User: What is the starting design, and how does it sit on its target?
The target, an Rx N-terminal domain-containing protein from Solanoideae: MAYGAITCLMRTIHQSMELTGCDLQPFYEKLECLRAILEKPWKATDDVEALTSLEAEITELAYSAEDMIDLVSSKVFIAQNVEERSRSMWELLFVLEQALECIDSTMKQWMATSYRMKDLKVQTYLLPVYLNML
The binder, a nanobody: QVQLQESGGGLVQPGGSLTLSCAASGYTPQIHLMGWFRQAPGKENEGVAAISRFLKTTTYADSVKGRFTISRDNAKDTVYLRMNSLKPEDTAIYYCASYVKDDDNNAPGRYWGQGTQVTVSS

Predicted complex (target, then binder):
């Protein structure tokens, strides 16, 4: 379930902050918002197959991100000098950014599929709400 | 390919301020991470600050936290490093650097500028 996979990823990011001293709070907070969107119940008439496929994709992205973060966080921790540490910290920021961008993109597709309405105004309204994460 | 052009370096007194800029140009649809490395004479390269494209997430070297601020203008593919409370230890050549592609994400600063000198002395 994508909710649980995002929760595990958030825990991994928190552990990475403790291990490396890097400020990854923006990634944690972004995932917290995305996880909250997944709490919305589905309608029985929604395209269940498409929504299930998109949720599975988010799950796989979250697991893959955890593996990459663990690897790169270890590189930061064991770095032998300033240059190695700097390169590994930039790598950590980069892999997190890339993972979050992929998860966010898939979540936007999930939202569009889940909130598909006959009225174009409703679709336009829901997209800005998602971006604001209120 | 990607070309990075730094500007804004110079000589300042301790406690002074400078703002560096780096404009990216050339063939690349997306520059995910941009930032600054520095090299003082006889020392290894040190990552100073970086900022991402998507969330504008930043990272700073411990030695510059609270004194330096990185920002970016995604429409212009330009990053800025505002350096306040400068110390003699900040004297270095500052290089703009970027990551461009996923297959190159293990090499920080794959594309480098030519560098701009920052000198902090009385």
């Amino acid at each position: 379930m994508a909710y649980g996979a995002i929760t595990c990823l958030m825990r991994t990011i928190h552990q990475s902050m403790e291990l490396t001293g890097c400020d990854l709070q923006p990634f944690y907070e972004k995932l917290e918002c995305l996880r909250a969107i997944l709490e919305k119940p589905w309608k029985a008439t929604d395209d269940v197959e498409a929504l299930t496929s998109l949720e599975a994709e988010i799950t796989e992205l979250a697991y893959s991100a955890e593996d990459m973060i663990d690897l790169v966080s270890s590189k930061v921790f064991i770095a032998q000098n300033v240059e190695e540490r700097s390169r590994s910290m930039w790598e950590l920021l980069f892999v997190l950014e890339q993972a979050l961008e992929c998860i966010d993109s898939t979540m936007k597709q999930w939202m569009a599929t889940s909130y598909r309405m006959k009225d174009l105004k409703v679709q336009t309204y829901l997209l800005p709400v998602y971006l604001n994460m209120l | 390919q990607v070309q990075l052009q730094e500007s804004g370096g110079g000589l300042v007194q301790p406690g002074g301020s400078l703002t560096l800029s780096c404009a990216a140009s050339g063939y690349t649809p997306q520059i995910h991470l941009m930032g600054w490395f520095r090299q003082a004479p006889g020392k290894e390269n040190e990552g100073v600050a970086a900022i991402s494209r998507f969330l504008k997430t930043t990272t700073y070297a411990d030695s510059v936290k609270g004194r330096f601020t990185i920002s970016r203008d995604n429409a212009k593919d330009t990053v800025y490093l505002r350096m306040n409370s400068l110390k003699p230890e900040d004297t270095a050549i500052y290089y703009c650097a970027s990551y461009v592609k996923d297959d190159d994400n293990n090499a920080p600063g794959r594309y480098w500028g030519q560098g701009t000198q920052v000198t902090v002395s009385s």

Reply: Numbered sequentially along each chain, with no antibody scheme, it lies mainly against one target helix. Binder Leu33, Phe37, Ala50, Ala97 and Tyr99 surround target Trp90. In CDR2, Ser52, Phe54 and Leu55 hydrogen bond to target Glu97, and the loop also reaches target Pro26, Phe27 and Lys30. Framework residues 44 to 47 meet the target from Asn81 to Ser86. Every structure and binding effect here is computed, and none is measured.

User: The first round swaps binder Ser52 to Ala and Val100 to Gln. Ser52 hydrogen bonds to target Glu97, while Val100 in CDR3 has no steady contact. What happens?

Reply: The pair is predicted to be advantageous and becomes the parent, the design that later swaps build on. Ala52 still rests against target Glu97 without the hydrogen bond, and Gln100 grazes target Phe94. Binder Glu44 also loses its closeness to the like-charged target Glu83 and bonds to the backbone of target Val82. That may help, but neither swap can be credited alone.

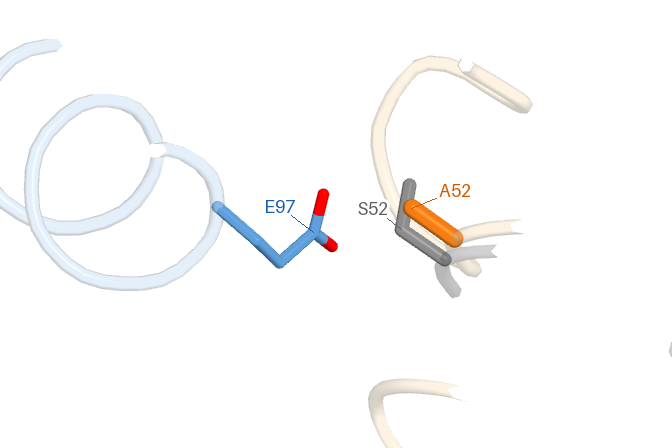
Ser52 to Ala beside target Glu97, with the old side chain gray, the new one orange and target residues blue. In every panel, a dashed line is a polar contact in that particular model; some don't hold up in repeat predictions, and the text doesn't count them.

User: What about Leu55 to Ile? This CDR2 leucine lies against target Phe27 and Lys30.

Reply: The variant is less likely to bind, by the model, so Leu55 stays. Ile55 keeps those neighbors, adds target Pro26 and Leu100, and bonds through its backbone to target Glu97. The added contacts do not explain the decline, though branching near the backbone may suit this loop poorly.

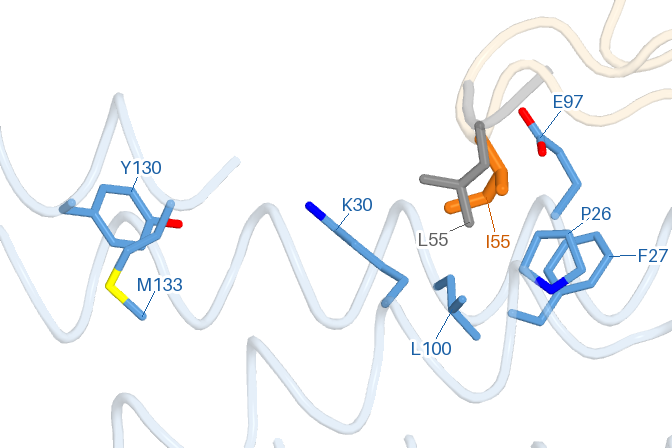
Leu55 to Ile, with target residues including Pro26, Phe27, Lys30, Glu97 and Leu100.

User: And Thr57 to Ala, also in CDR2? The threonine touches target Pro26, Phe27 and Leu93.

Reply: This swap is predicted to be advantageous and joins the parent. Ala57 keeps target Pro26 and Phe27 but lets go of Leu93, while binder His32 reaches target Gln98. A methyl group may settle against this nonpolar patch more easily than a larger side chain carrying a hydroxyl.

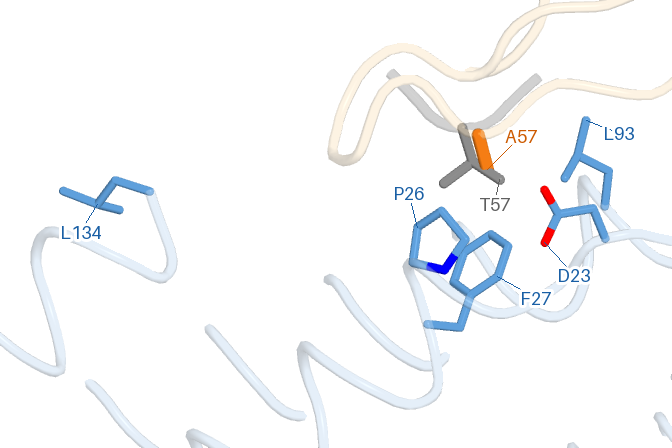
Thr57 to Ala, with target residues including Pro26, Phe27 and Leu93.

User: Next come Gly35 to Ile in CDR1 and Pro108 to His in CDR3. Gly35 just brushes target Trp90, and Pro108 leans on target Phe94.

Reply: Together they are predicted to be very damaging, and both are dropped. No reliable binding arrangement emerges, so there are no new contacts to read. Isoleucine could crowd target Trp90, or losing proline could loosen CDR3, and this round cannot separate the two.

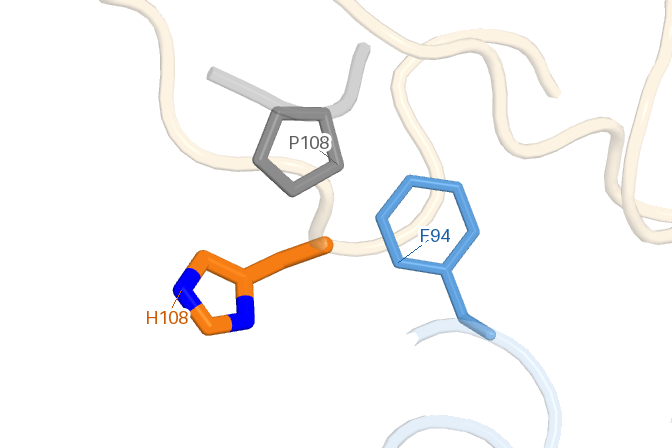
Pro108 to His beside target Phe94, with the variant overlaid on the parent's pose.

User: How does Leu55 to Ser fare? In the current parent, Leu55 touches target Pro26, Phe27 and Lys30.

Reply: By the model, it is less likely to bind, and the parent stands. Ser55 hydrogen bonds to target Glu97 through both side chain and backbone, but of the old neighbors it keeps only Phe27. Polar bonds apparently do not replace what leucine covers. Given the isoleucine result, shape probably matters as well as hydrophobicity.

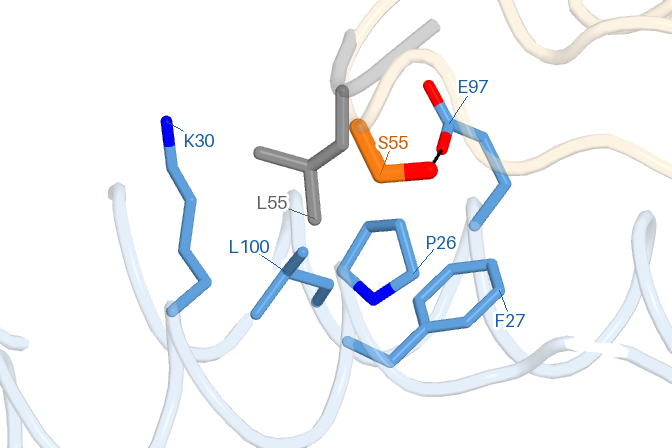
Leu55 to Ser, with target Pro26, Phe27, Lys30, Glu97 and Leu100.

User: Suppose Ala52 goes back to Ser, along with Phe54 to Leu. Ala52 touches target Glu97. Phe54 spans target Lys30, Glu97, Leu100, Glu101 and Asp104, with a backbone bond to Glu97.

Reply: The prediction is that this pair is damaging, so it is not kept. Ser52 regains its hydrogen bond to target Glu97, although binder Arg53 loses its backbone bond there. Leu54 holds target Glu97 and Glu101 but no longer reaches Lys30, Leu100 or Asp104. Losing the broad ring is a plausible cause, though the serine may contribute.

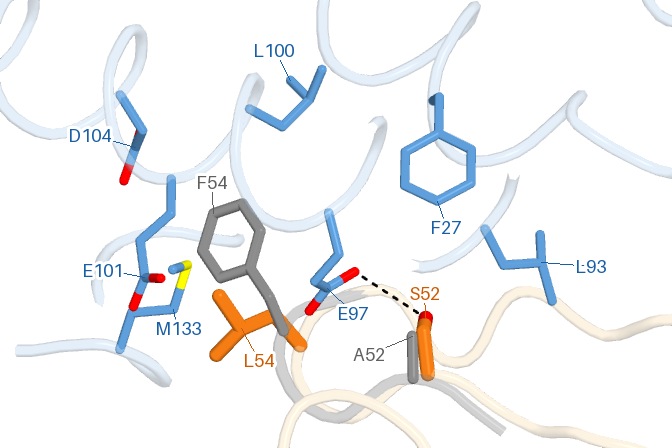
Phe54 to Leu and Ala52 to Ser, with target residues including Glu97, Leu100, Glu101 and Asp104.

User: What if Phe54 to Leu comes with Tyr99 to Leu? Phe54 has that same broad footing, and Tyr99 in CDR3 lies against target Trp90 and Phe94.

Reply: That design is much less likely to bind, by the model, and is set aside. Leu54 again reaches only target Glu97 and Glu101, while Leu99 keeps the tyrosine's partners. Touching the same residues need not mean fitting as well, and flat rings may cover both sites better, but the swaps' shares are unknown.

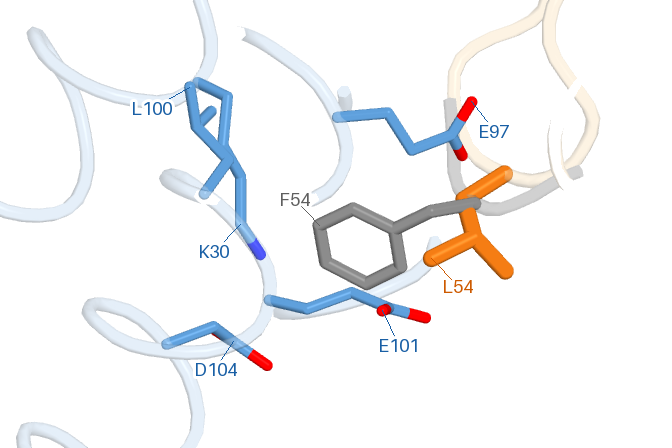
Phe54 to Leu, with target Lys30, Glu97, Leu100, Glu101 and Asp104.

User: Now take Ala50 to Glu. This CDR2 alanine sits against target Trp90.

Reply: Glutamate is predicted to be severely damaging, and Ala50 remains. The model cannot place the binder with any certainty. A likely reason is the cost of burying a negative charge among target Met89, Trp90 and Leu93, which offer no opposite charge.

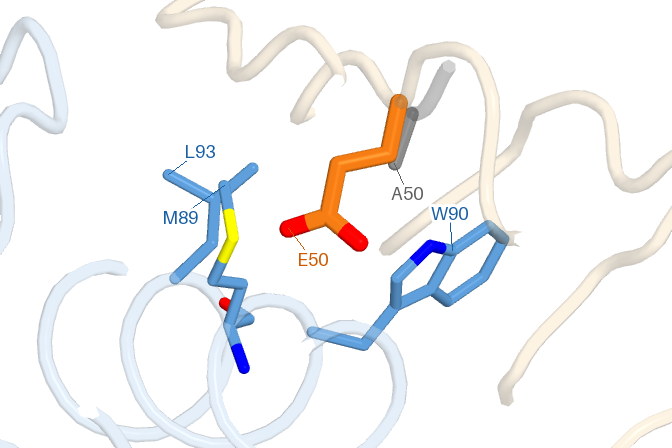
Ala50 to Glu, with target Met89, Trp90 and Leu93.

User: What does Gly35 to Asn do by itself, at that light contact with target Trp90?

Reply: It leaves the design far less likely to bind, by the model, so glycine is retained. The binder again has no dependable placement. Glycine's slight contact may reflect space that the target's tryptophan needs, or room the nanobody needs to fold. Either would also fit the round with isoleucine.

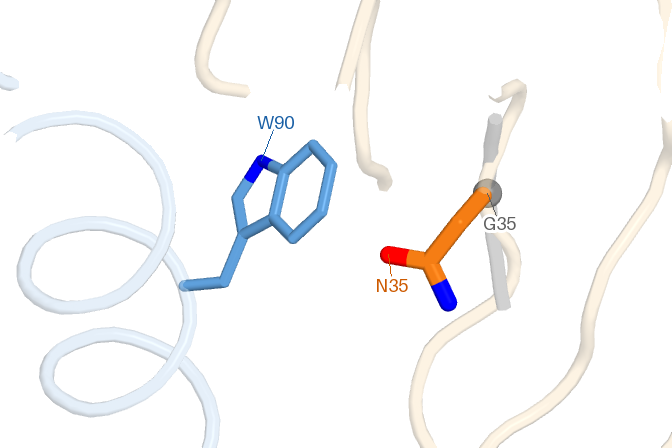
Gly35 to Asn beside target Trp90.

User: How about Leu33 to Tyr in CDR1? The leucine touches target Trp90 and Leu93.

Reply: This is predicted to be highly damaging and is not carried forward. With no trustworthy complex to inspect, the reason is a guess: a long, rigid ring may not fit so close to the target helix.

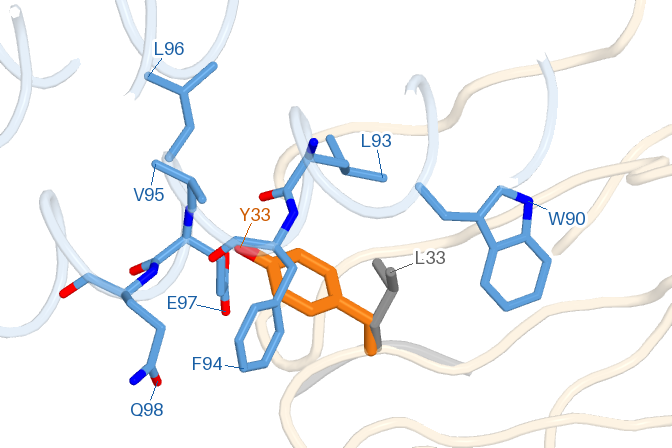
Leu33 to Tyr, overlaid on the parent's pose, with target residues including Trp90, Leu93, Phe94 and Glu97.

User: Another round combines Phe54 to Leu with Thr58 to Trp. Phe54 covers the area around target Glu97 and Leu100, while Thr58 in CDR2 only skims target Asp23 and Leu93.

Reply: By the model, binding is far less likely, and the parent is unchanged. No convincing pose forms. Earlier Leu54 variants still dock, which casts suspicion on the bulky tryptophan, although it is not tried alone.

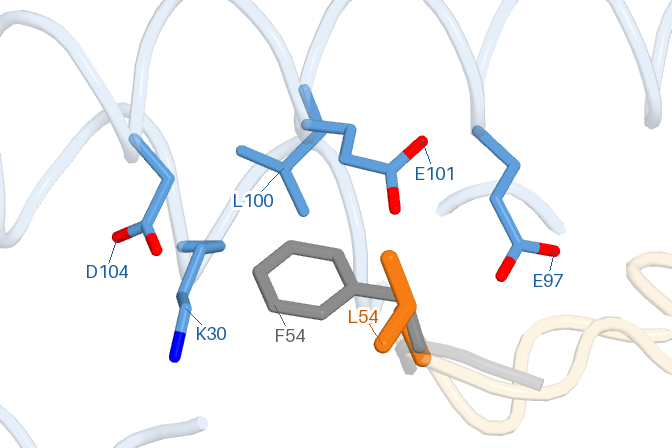
Phe54 to Leu, shown with target Lys30, Glu97, Leu100, Glu101 and Asp104.

User: And Ala50 to Gln, where the alanine meets target Trp90?

Reply: Glutamine is predicted to be tolerated, with about no change, so the parent keeps alanine. Gln50 touches target Trp90 and Leu93 and hydrogen bonds to the backbone of target Met89. It is close to glutamate in size, so the earlier trouble probably comes from charge. Glutamine's neutral amide can also donate a hydrogen bond, which a charged glutamate cannot.

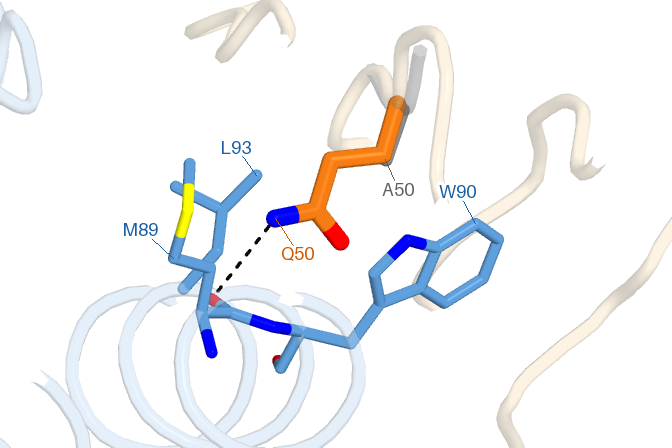
Ala50 to Gln, with target Met89, Trp90 and Leu93.

User: What of Thr58 to Ile alone? The threonine makes only glancing contact with target Asp23 and Leu93.

Reply: The swap is predicted to be very damaging and is discarded. The binder adopts a different pose, with Ile58 faintly touching target Leu71 and Ser74. The old contacts hardly explain this. Threonine's small size or its hydroxyl may help hold the end of CDR2 in place, consistent with the tryptophan round.

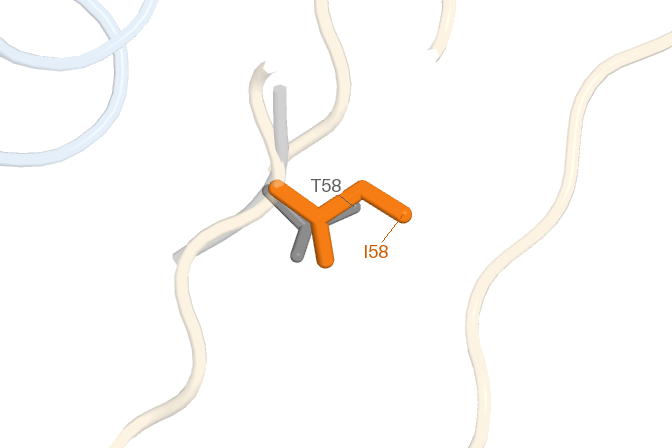
Thr58 to Ile, with the parent overlaid on the variant's pose and no target residue near enough to draw.

User: Consider Leu33 to Asn with Thr59 to Ala. Leu33 rests on target Trp90 and Leu93, and Thr59 in CDR2 lightly meets target Cys22, Met89, Trp90 and Leu93.

Reply: The result is much less likely to bind, by the model, and neither swap is kept. The prediction settles on no reliable complex. Both swaps remove nonpolar surface near target Trp90 and Leu93, so either or both could be responsible.

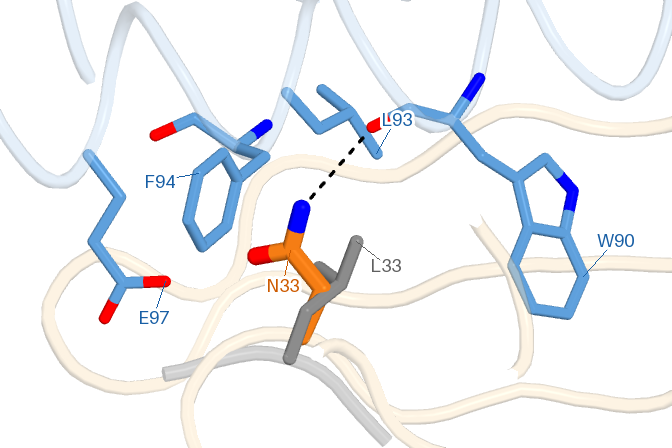
Leu33 to Asn, with target Trp90, Leu93, Phe94 and Glu97.

User: And Leu33 to Asn with Phe54 to Leu? That involves the leucine beside target Trp90 and Leu93 and the ring beside target Glu97 and Leu100.

Reply: This combination is predicted to be strongly damaging, so the parent holds. Asn33 bonds to the backbone of target Trp90 and touches Leu93 and Phe94. Leu54 shows its shortened reach, and binder His32 loses target Glu97 and Gln98. An amide may suit this hydrophobic surface poorly despite its bond, but the smaller residue at 54 could share the blame.

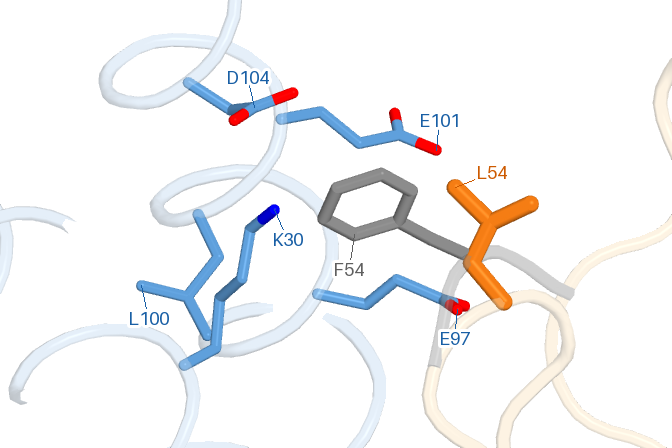
Phe54 to Leu near target Lys30, Glu97, Leu100, Glu101 and Asp104.

User: What about Leu33 to Val with Arg110 to Tyr? Leu33 contacts target Trp90 and Leu93, while Arg110 in CDR3 only grazes target Arg87.

Reply: The pair is predicted to be highly advantageous and becomes the new parent. Val33 touches target Trp90, Leu93 and Phe94. Tyr110 lies against target Arg87 and Trp90 and hydrogen bonds to the Arg87 backbone. Binder Ile31 takes over from His32 along target Phe94, Glu97 and Gln98. The compact valine may let CDR1 settle, while tyrosine replaces a positive charge near another with a fitting ring. Neither effect is isolated.

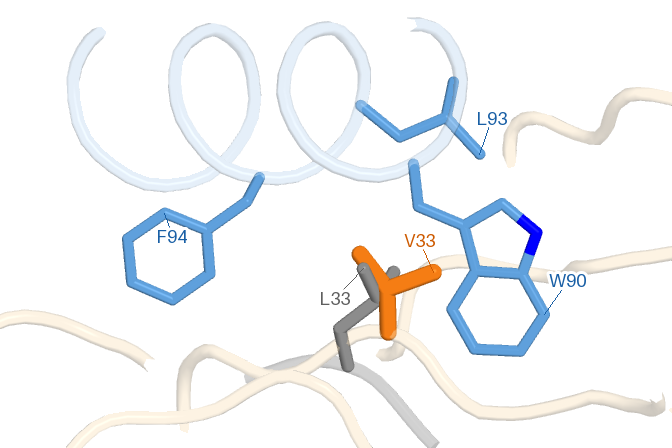
Leu33 to Val, with target Trp90, Leu93 and Phe94.

User: Then Gly35 to Phe with Tyr110 to Pro? Gly35 brushes target Trp90, and Tyr110 has those contacts with target Arg87 and Trp90.

Reply: By the model, this variant is far less likely to bind, and both swaps are rejected. It yields no credible pose. Phenylalanine probably overfills position 35, while proline removes the tyrosine's ring and hydroxyl and may distort the backbone. Either could be enough.

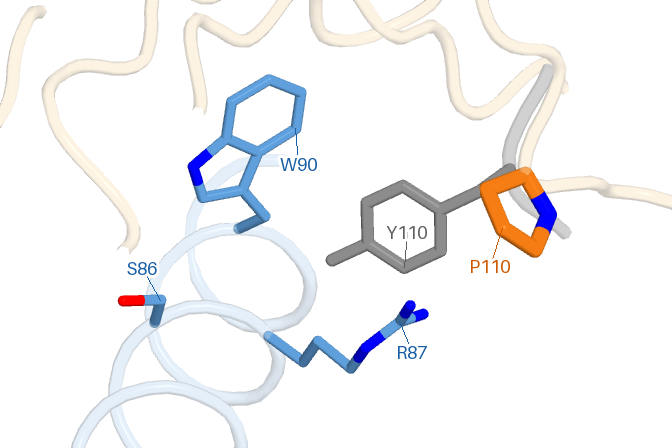
Tyr110 to Pro, overlaid on the parent's pose, with target Ser86, Arg87 and Trp90.

User: Which design comes out best overall?

Reply: It is the one carrying Leu33 to Val, Ser52 to Ala, Thr57 to Ala, Val100 to Gln and Arg110 to Tyr. By the model, it is far more likely to bind than the starting design, and its interface is confidently predicted.
Its sequence: QVQLQESGGGLVQPGGSLTLSCAASGYTPQIHVMGWFRQAPGKENEGVAAIARFLKATTYADSVKGRFTISRDNAKDTVYLRMNSLKPEDTAIYYCASYQKDDDNNAPGYYWGQGTQVTVSS

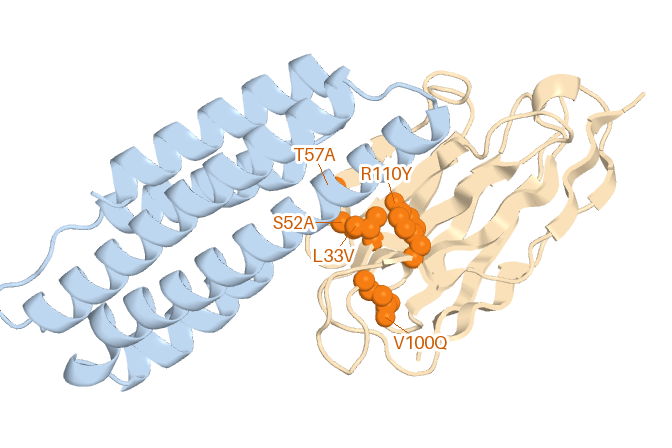
The whole final complex, target pale blue and binder pale orange, with side chains that differ from the start as orange spheres.

User: So what does this target want from a binder?

Reply: The predictions favor a close-fitting, mostly nonpolar surface around target Trp90, Leu93 and Phe94. On the binder, that means a compact hydrophobic residue at 33, glycine at 35, an uncharged residue at 50 and aromatic rings at 37, 99 and 110. In CDR2, they favor backbone bonds to target Glu97, a broad ring at 54, leucine at 55, alanine at 57 and threonine at 58. The evidence is firmest at 35, 50, 55, 57 and 58, where swaps are tried alone. The preferences for valine at 33 and rings at 54, 99 and 110 rest on paired swaps, and Phe37 is never varied.

The predictions argue against a negative charge at 50, a large ring at 33, a side chain at 35, a bulkier hydrophobic residue at 58, and giving up a snug nonpolar fit merely to gain a hydrogen bond.